Client: The target is archaeal elongation factor 1-beta, with this sequence: MGQVLLTFEIMPNGLEVDLDTMRKGVETKISGFCKIEQVEIKPIAFGLKALMMNIVVEDEEGMMDRVEAEIGSVEGVQSARVFALNKI

The starting nanobody, numbered sequentially along its chain, is: QVQLQESGGGLVQAGGSLRLSCAASGNIDSNYVMGWYRQAPGKEREFVAGILNGSTDYADSVKGRFTISRDNAKNTVYLQMNSLKPEDTAVYYCAAFFILSGQDYWGQGTQVTVSS

The two are predicted to dock like this:
């Protein structure tokens, strides 16, 4: 079956959170089992910006939940959710 | 369900001060970013100030003059506006954004008019 491309929307827990620092924290947490393809910053509201992160993982049961949990444990992250999913 | 009601707008002379209030109905917790936008006649609505978990952000045009704050016990957000200029004349809207769903909520707006 192969791999899955996940697009995560990652929200910071404060308006002054340094998104580059938060991005590096996420990369440190997940690079051991994920390949990060693309990262973009998306304006949301009230000065809040999200990281949009495209991540390739193995198509295994529970992998999406694992990635969500690892991203959610990163300092500065309020929430992480799958915005899009594509099998590849 | 969140409803927002602004108050405190009015007419003030340049250099003066006003404090806007935004009372929220419903349970507002740490997953809501709240803030203020304004819209002057003939212009697009622009960001003024936001607050999330004690963290604040301001438009450059109001930094040092405006202060946003939140009183969780009163479920109310404030905008203290000092050193007001005629350019600050606008309808000021309180708004809230629920981070977990993306749902936004808006008040009806309150007019602020700064005269020379």
């Amino acid at each position: 079956m192969g791999q899955v491309l996940l697009t995560f929307e990652i929200m910071p827990n404060g308006l002054e959170v340094d998104l580059d620092t938060m991005r590096k924290g996420v990369e440190t947490k997940i690079s051991g089992f994920c390949k990060i393809e693309q990262v973009e910053i998306k304006p949301i509201a009230f000065g809040l910006k999200a990281l949009m992160m495209n991540i390739v993982v193995e198509d295994e049961e529970g992998m999406m939940d694992r990635v969500e949990a690892e991203i959610g444990s990163v300092e500065g992250v309020q929430s992480a959710r799958v915005f899009a999913l594509n099998k590849i | 369900q969140v409803q927002l009601q602004e108050s405190g707008g009015g007419l003030v002379q340049a250099g003066g001060s006003l404090r806007l209030s935004c009372a929220a109905s419903g349970n507002i917790d740490s997953n809501y970013v709240m803030g203020w936008y304004r819209q002057a006649p003939g212009k697009e609505r622009e960001f003024v100030a936001g607050i999330l978990n004690g963290s604040t952000d301001y438009a450059d045009s109001v930094k040092g003059r405006f202060t946003i704050s939140r009183d969780n016990a009163k479920n109310t957000v404030y905008l203290q506006m000092n050193s007001l200029k005629p350019e600050d004349t606008a309808v000021y809207y309180c708004a809230a954004f629920f981070i977990l769903s993306g749902q936004d909520y808006w008040g009806q707006g309150t007019q602020v008019t700064v005269s020379s």

Consultant: Every structure and binding outcome here is a computed prediction, and none is measured.

Client: The first candidate is G50->R/F97->R. In the binder, G50 in CDR2 grazes target L15 and F46, while F97 in CDR3 lies against target I44, A45, F46 and L48. True or false: predicted binding changes very little.

Consultant: False; it deteriorates sharply, and no reliable bound arrangement emerges. Two long, charged side chains probably suit this hydrophobic patch poorly, though their effects cannot be separated.

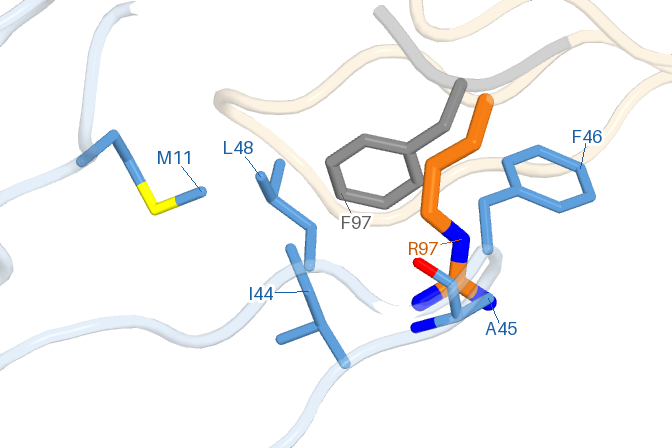
F97->R by target I44, A45, F46 and L48, with the old side chain gray, the new one orange and target residues blue. Each close-up shows one of several predicted models, with close polar atoms joined by dashes; some don't hold up in repeat predictions, and the text doesn't count them.

Client: Does the binder do better with A96->G? This CDR3 alanine only brushes target F46.

Consultant: No, it is predicted to bind about the same. Glycine keeps the faint contact, so the methyl group seems to add little. The starting design remains the reference.

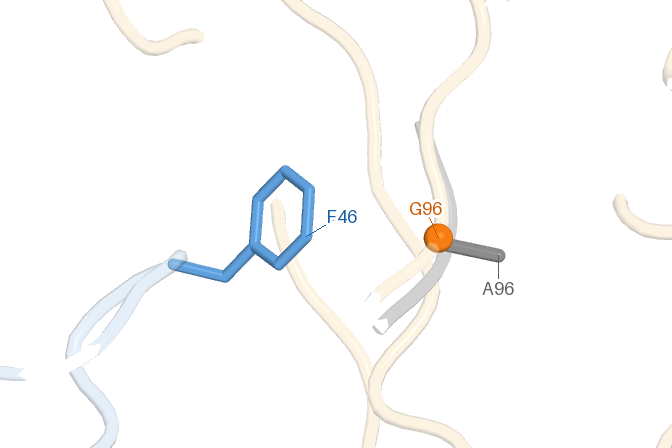
A96->G beside target F46.

Client: N53 in CDR2 hydrogen-bonds to target Q78 and the backbone of target N13. Explain what N53->R does.

Consultant: It greatly impairs predicted binding, leaving the binder's placement uncertain. Asparagine's short amide can bridge both partners, whereas arginine is probably too long to do so.

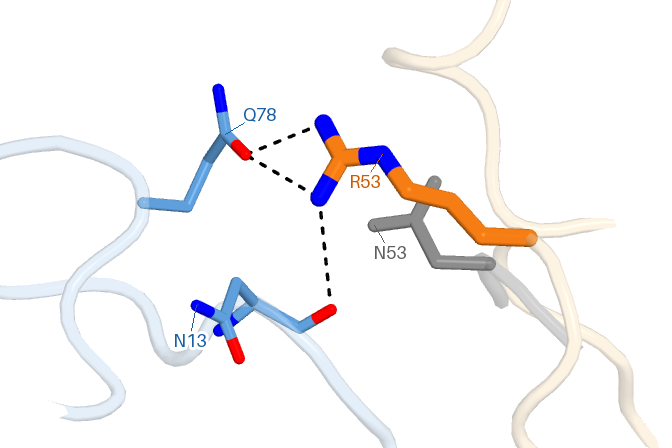
N53->R with target N13 and Q78.

Client: L52 in CDR2 rests on the target's N13, G14 and L15 loop. True or false: L52->S makes little difference.

Consultant: False; predicted binding deteriorates, and the complex cannot be modelled with confidence. A small, polar serine likely leaves bare the surface that leucine covers.

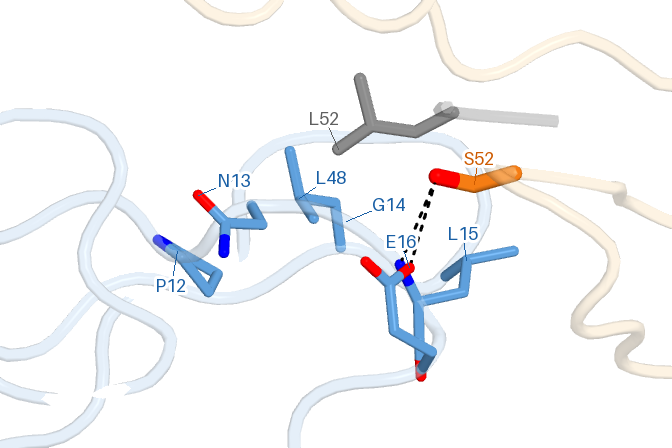
L52->S near target N13, G14 and L15.

Client: G35 in CDR1 sits just within reach of target F46. Is binding better with G35->D?

Consultant: No, it is predicted to be far worse, with no dependable docking. Aspartate probably forces both bulk and charge into a tight space beside the aromatic ring.

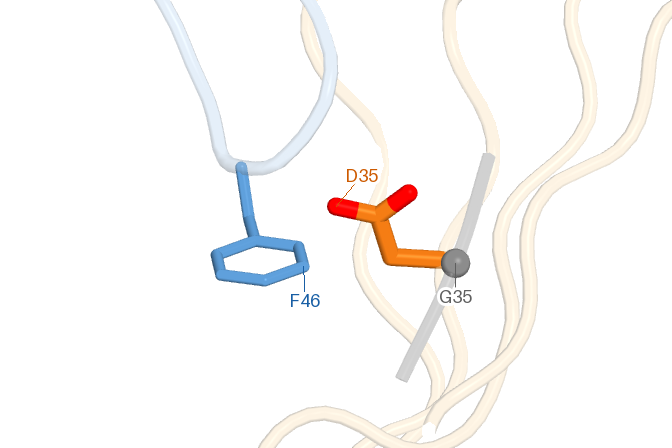
G35->D beside target F46.

Client: Explain the effect of D57->K. This CDR2 aspartate contacts target L15.

Consultant: It enhances predicted binding, and this candidate becomes the reference. K57 touches target L15 and G47, although binder I99 loses target L48. Lysine's longer chain offers more nonpolar surface. Reversing the charge may also help near target E16, but no salt bridge appears.

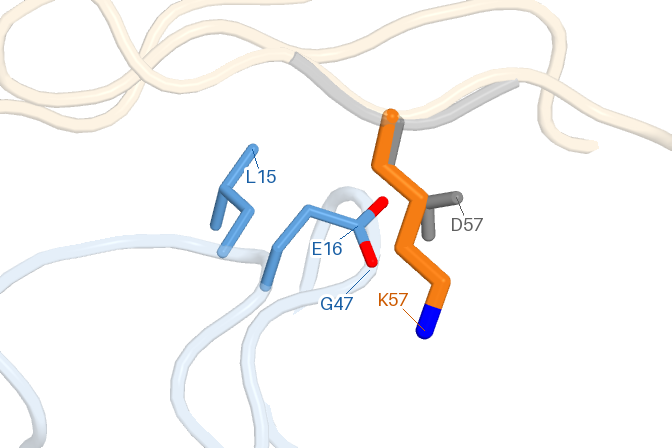
D57->K with target L15, E16 and G47.

Client: D104 in CDR3 has no lasting contact with the target. True or false: D104->M changes binding very little.

Consultant: False; predicted binding improves, so the change joins the reference. M104 reaches target A45 and F46, and binder F97 picks up contact with target L48. A flexible, nonpolar side chain appears to extend the hydrophobic interface where an acid contributes little.

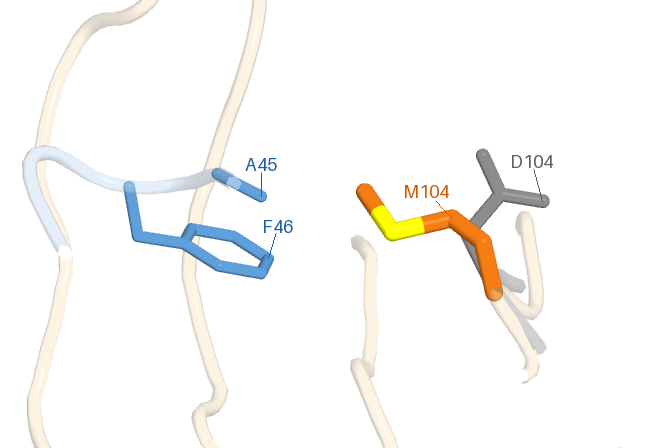
D104->M with target A45 and F46.

Client: Does L52->F improve binding? The CDR2 leucine lies along target N13, G14 and L15.

Consultant: Yes, the prediction is better, and F52 is carried forward with K57 and M104. The ring keeps those contacts and adds target L48 and Q78, plausibly filling space between the loop and the neighboring strands.

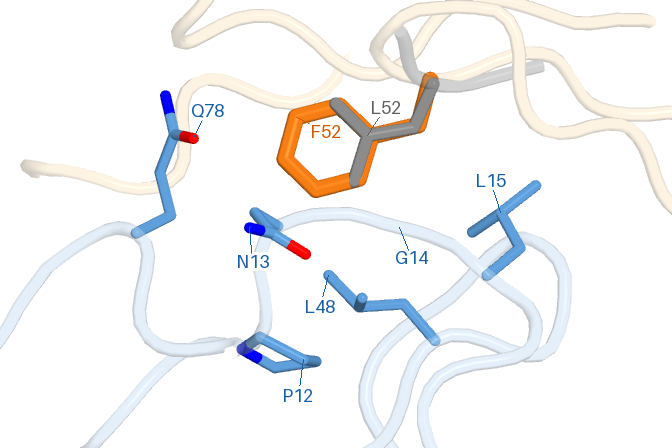
L52->F among target N13, G14, L15, L48 and Q78.

Client: S30 in CDR1 hydrogen-bonds through its backbone to target Q78. Explain what S30->F does.

Consultant: It leaves predicted binding essentially unchanged, and the reference stands. The backbone bond survives and the ring leans on Q78, while binder S55 loses its bond to the backbone of target E16. Gain and loss may cancel, or both may be minor.

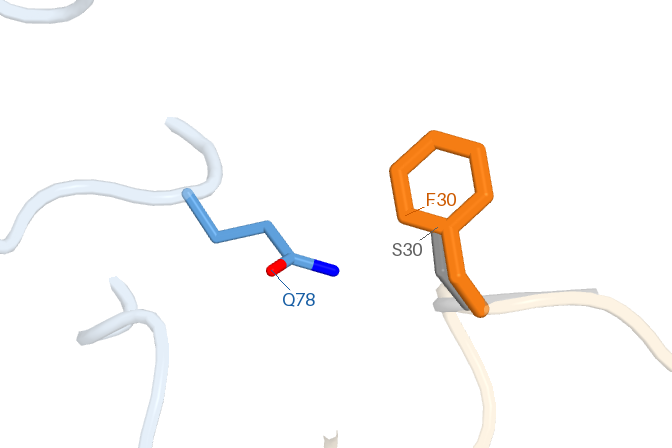
S30->F beside target Q78.

Client: L100 in CDR3 skims target S79 and R81. True or false: L100->F has little effect.

Consultant: False; predicted binding deteriorates. F100 makes firmer contact with target S79, but binder F97 loses target L48. The ring may shift CDR3, trading hydrophobic contact for a less useful one on a polar surface.

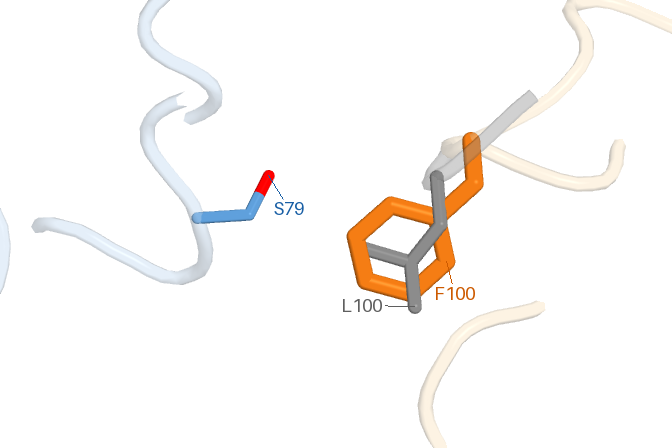
L100->F beside target S79.

Client: S55 in CDR2 touches target G14 and L15 and hydrogen-bonds to the backbone of target L15 and E16. Is S55->Y better?

Consultant: No, it is far worse in the predictions. Tyrosine retains only the G14 contact, and the hydrogen bonds disappear. Serine probably fits because it is small enough to hold a hydroxyl right against the loop's backbone.

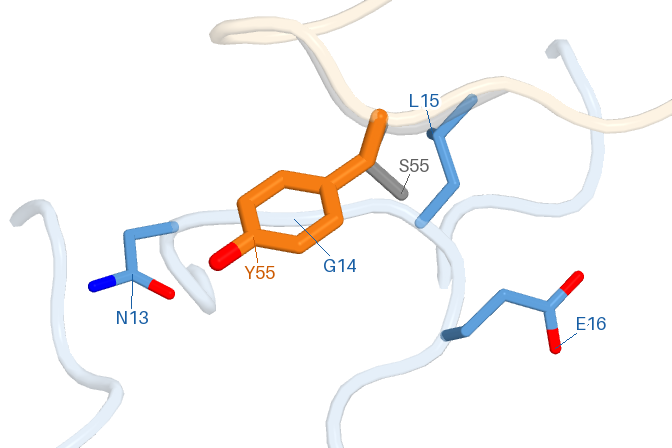
S55->Y along target G14, L15 and E16.

Client: Explain the effect of S55->L/A95->G. S55 makes those same loop bonds, and A95 in CDR3 touches target F46.

Consultant: The pair impairs predicted binding. L55 loses the bonds, and both new residues make only faint contact. Binder V33, F97 and W106 gain target L48, A45 and F46 respectively, while binder M104 loses target A45. Losing serine's bonds is a plausible cause, as with tyrosine, but A95->G may contribute.

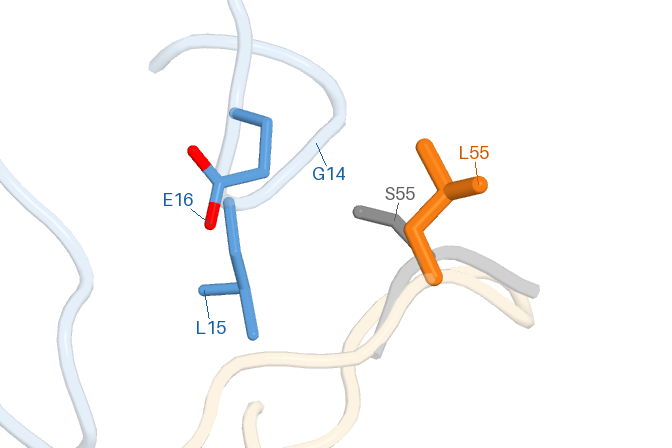
S55->L near target G14, L15 and E16.

Client: V33 in CDR1 sits against target F46. True or false: V33->F changes binding very little.

Consultant: False; predicted binding deteriorates greatly. F33 touches target L15, F46 and L48, but binder F52 loses L48, and binder S55 trades its bond to the backbone of target E16 for another bond to that residue. The ring seems to crowd CDR2 out of position despite its own extra contacts.

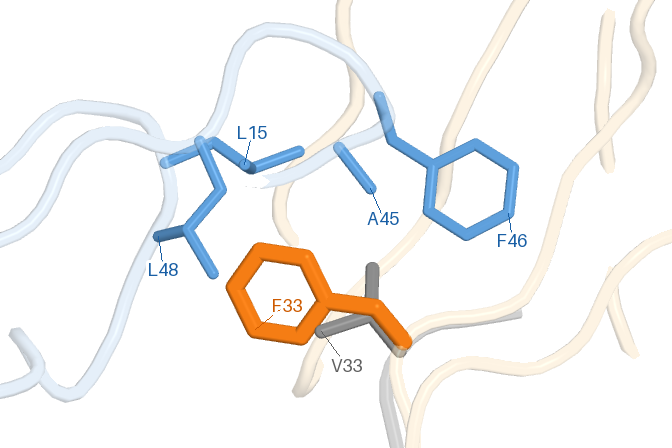
V33->F among target L15, F46 and L48.

Client: Does F52->W/S101->W bind better? F52 spans target N13, G14, L15, L48 and Q78, and S101 in CDR3 grazes target R81.

Consultant: No, it is predicted to be far worse. W52 adds target P12 and binder F97 gains target A45, while W101 finds no stable partner. Binder S30 and N31 lose their hydrogen bonds to target Q78, and binder N53 loses its bond to the backbone of target N13. Extra bulk may pry these bonds apart, though neither tryptophan can be blamed alone.

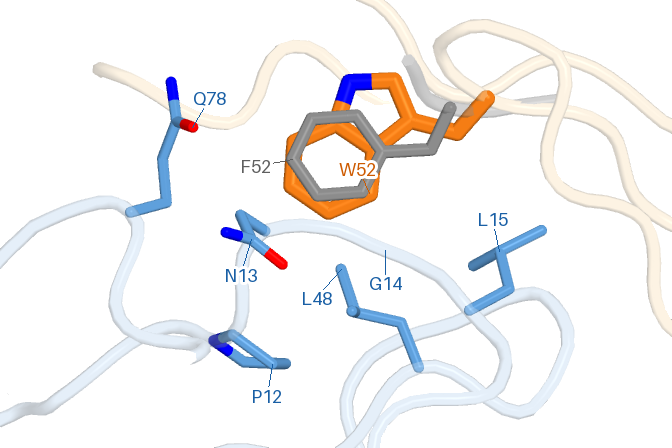
F52->W with target P12, N13, G14, L15, L48 and Q78.

Client: Explain what S30->Y does, given that serine's backbone bond to target Q78.

Consultant: It leaves predicted binding about the same and is not kept. Like phenylalanine, tyrosine preserves the bond and rests against Q78. Since the bond comes from the backbone, the side chain here seems to matter little.

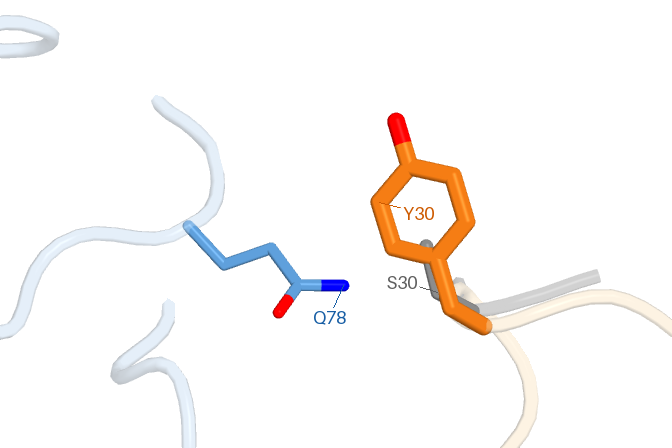
S30->Y beside target Q78.

Client: A96 still only brushes target F46. True or false: in the current reference, A96->G makes little difference.

Consultant: True, according to the predictions. The slight contact persists, so the methyl again looks dispensable. The reference stays as it is.

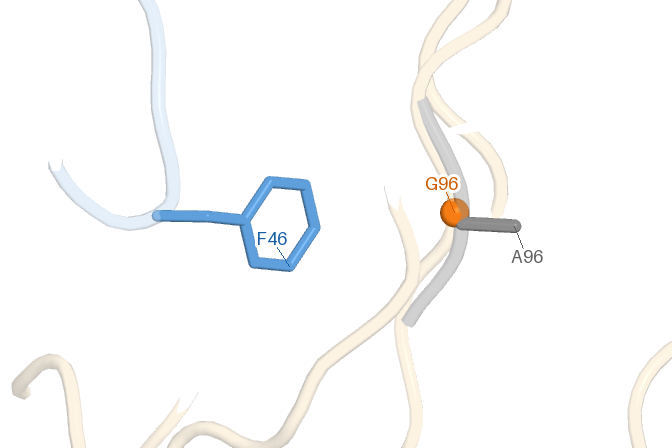
A96->G next to target F46.

Client: Is binding better with M34->L/F97->L? M34 in CDR1 grazes target F46, while F97 now contacts target M11, I44, F46 and L48.

Consultant: Yes, it is predicted to be better, and both changes enter the reference. L34 remains marginal, and L97 keeps only I44 and F46. These contacts do not explain the gain. A more comfortable fit is possible, but neither change is tested alone.

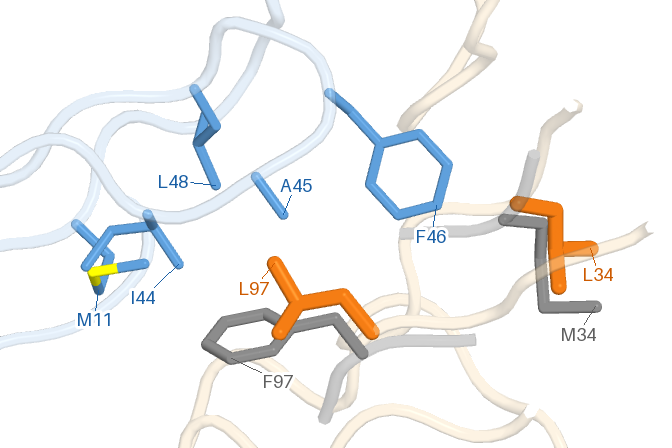
F97->L/M34->L with target M11, I44, F46 and L48.

Client: I99 in CDR3 lies against target M11 and Q78. Explain what I99->L does.

Consultant: It impairs predicted binding. Leucine touches the same residues, but binder F52 loses target L48. Isoleucine's branching close to the backbone may help hold the surrounding side chains in place.

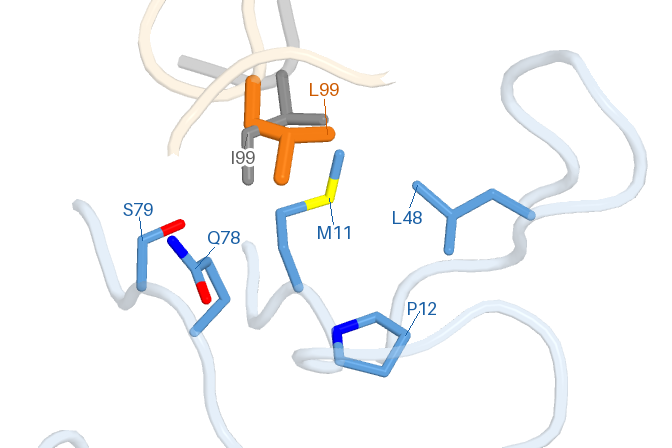
I99->L with target M11, L48 and Q78.

Client: F52 still covers target N13, G14, L15, L48 and Q78. True or false: F52->V changes binding very little.

Consultant: False; predicted binding deteriorates severely. Valine reaches only G14 and L15, and a new contact between binder V33 and target L15 does not compensate. Together with serine and leucine, this suggests the site needs enough nonpolar bulk to span the gap.

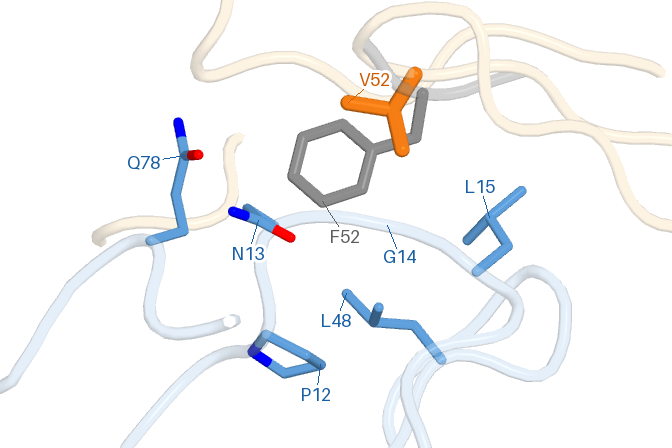
F52->V near target N13, G14, L15, L48 and Q78.

Client: Which design is best overall?

Consultant: The one carrying M34->L/L52->F/D57->K/F97->L/D104->M. It is predicted to bind far better than the start, with a confidently modelled interface.

Its sequence is: QVQLQESGGGLVQAGGSLRLSCAASGNIDSNYVLGWYRQAPGKEREFVAGIFNGSTKYADSVKGRFTISRDNAKNTVYLQMNSLKPEDTAVYYCAALFILSGQMYWGQGTQVTVSS

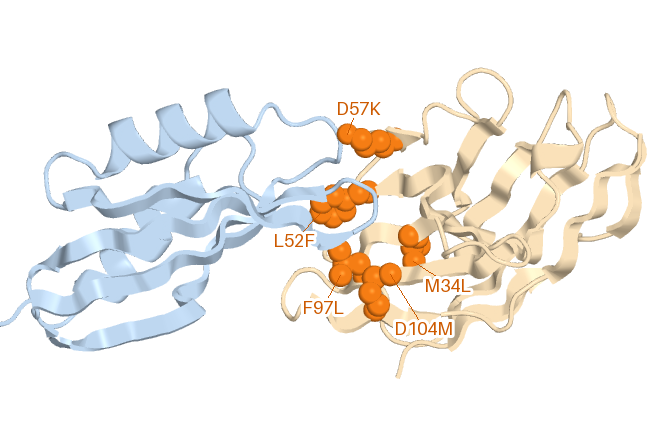
The final complex, with the target pale blue, the binder pale orange and side chains that differ from the start as orange spheres.

Client: What does this target want from a binder?

Consultant: The predictions favor a close, nonpolar enclosure around target F46, formed by binder V33, A95, L97, M104 and framework residues Y37 and F47. Y37 also hydrogen-bonds to that residue's backbone. Around the target's N13 to E16 loop, they favor phenylalanine at binder position 52 and lysine at 57, with the short, polar N53 and S55 bonding to the loop's backbone.

Target Q78 takes hydrogen bonds from binder N31, N53 and the backbone of S30. Binder I99 covers target M11 and Q78, and the backbone of binder L100 bonds to target R81. Binder positions 30 and 96 tolerate the changes tried.

The predictions argue against charge close to target F46, larger residues at binder positions 33, 53, 55 and 100, smaller ones at 52, and leucine at 99. Added bulk tends to help when it fills free space and leaves the neighboring contacts and hydrogen bonds intact.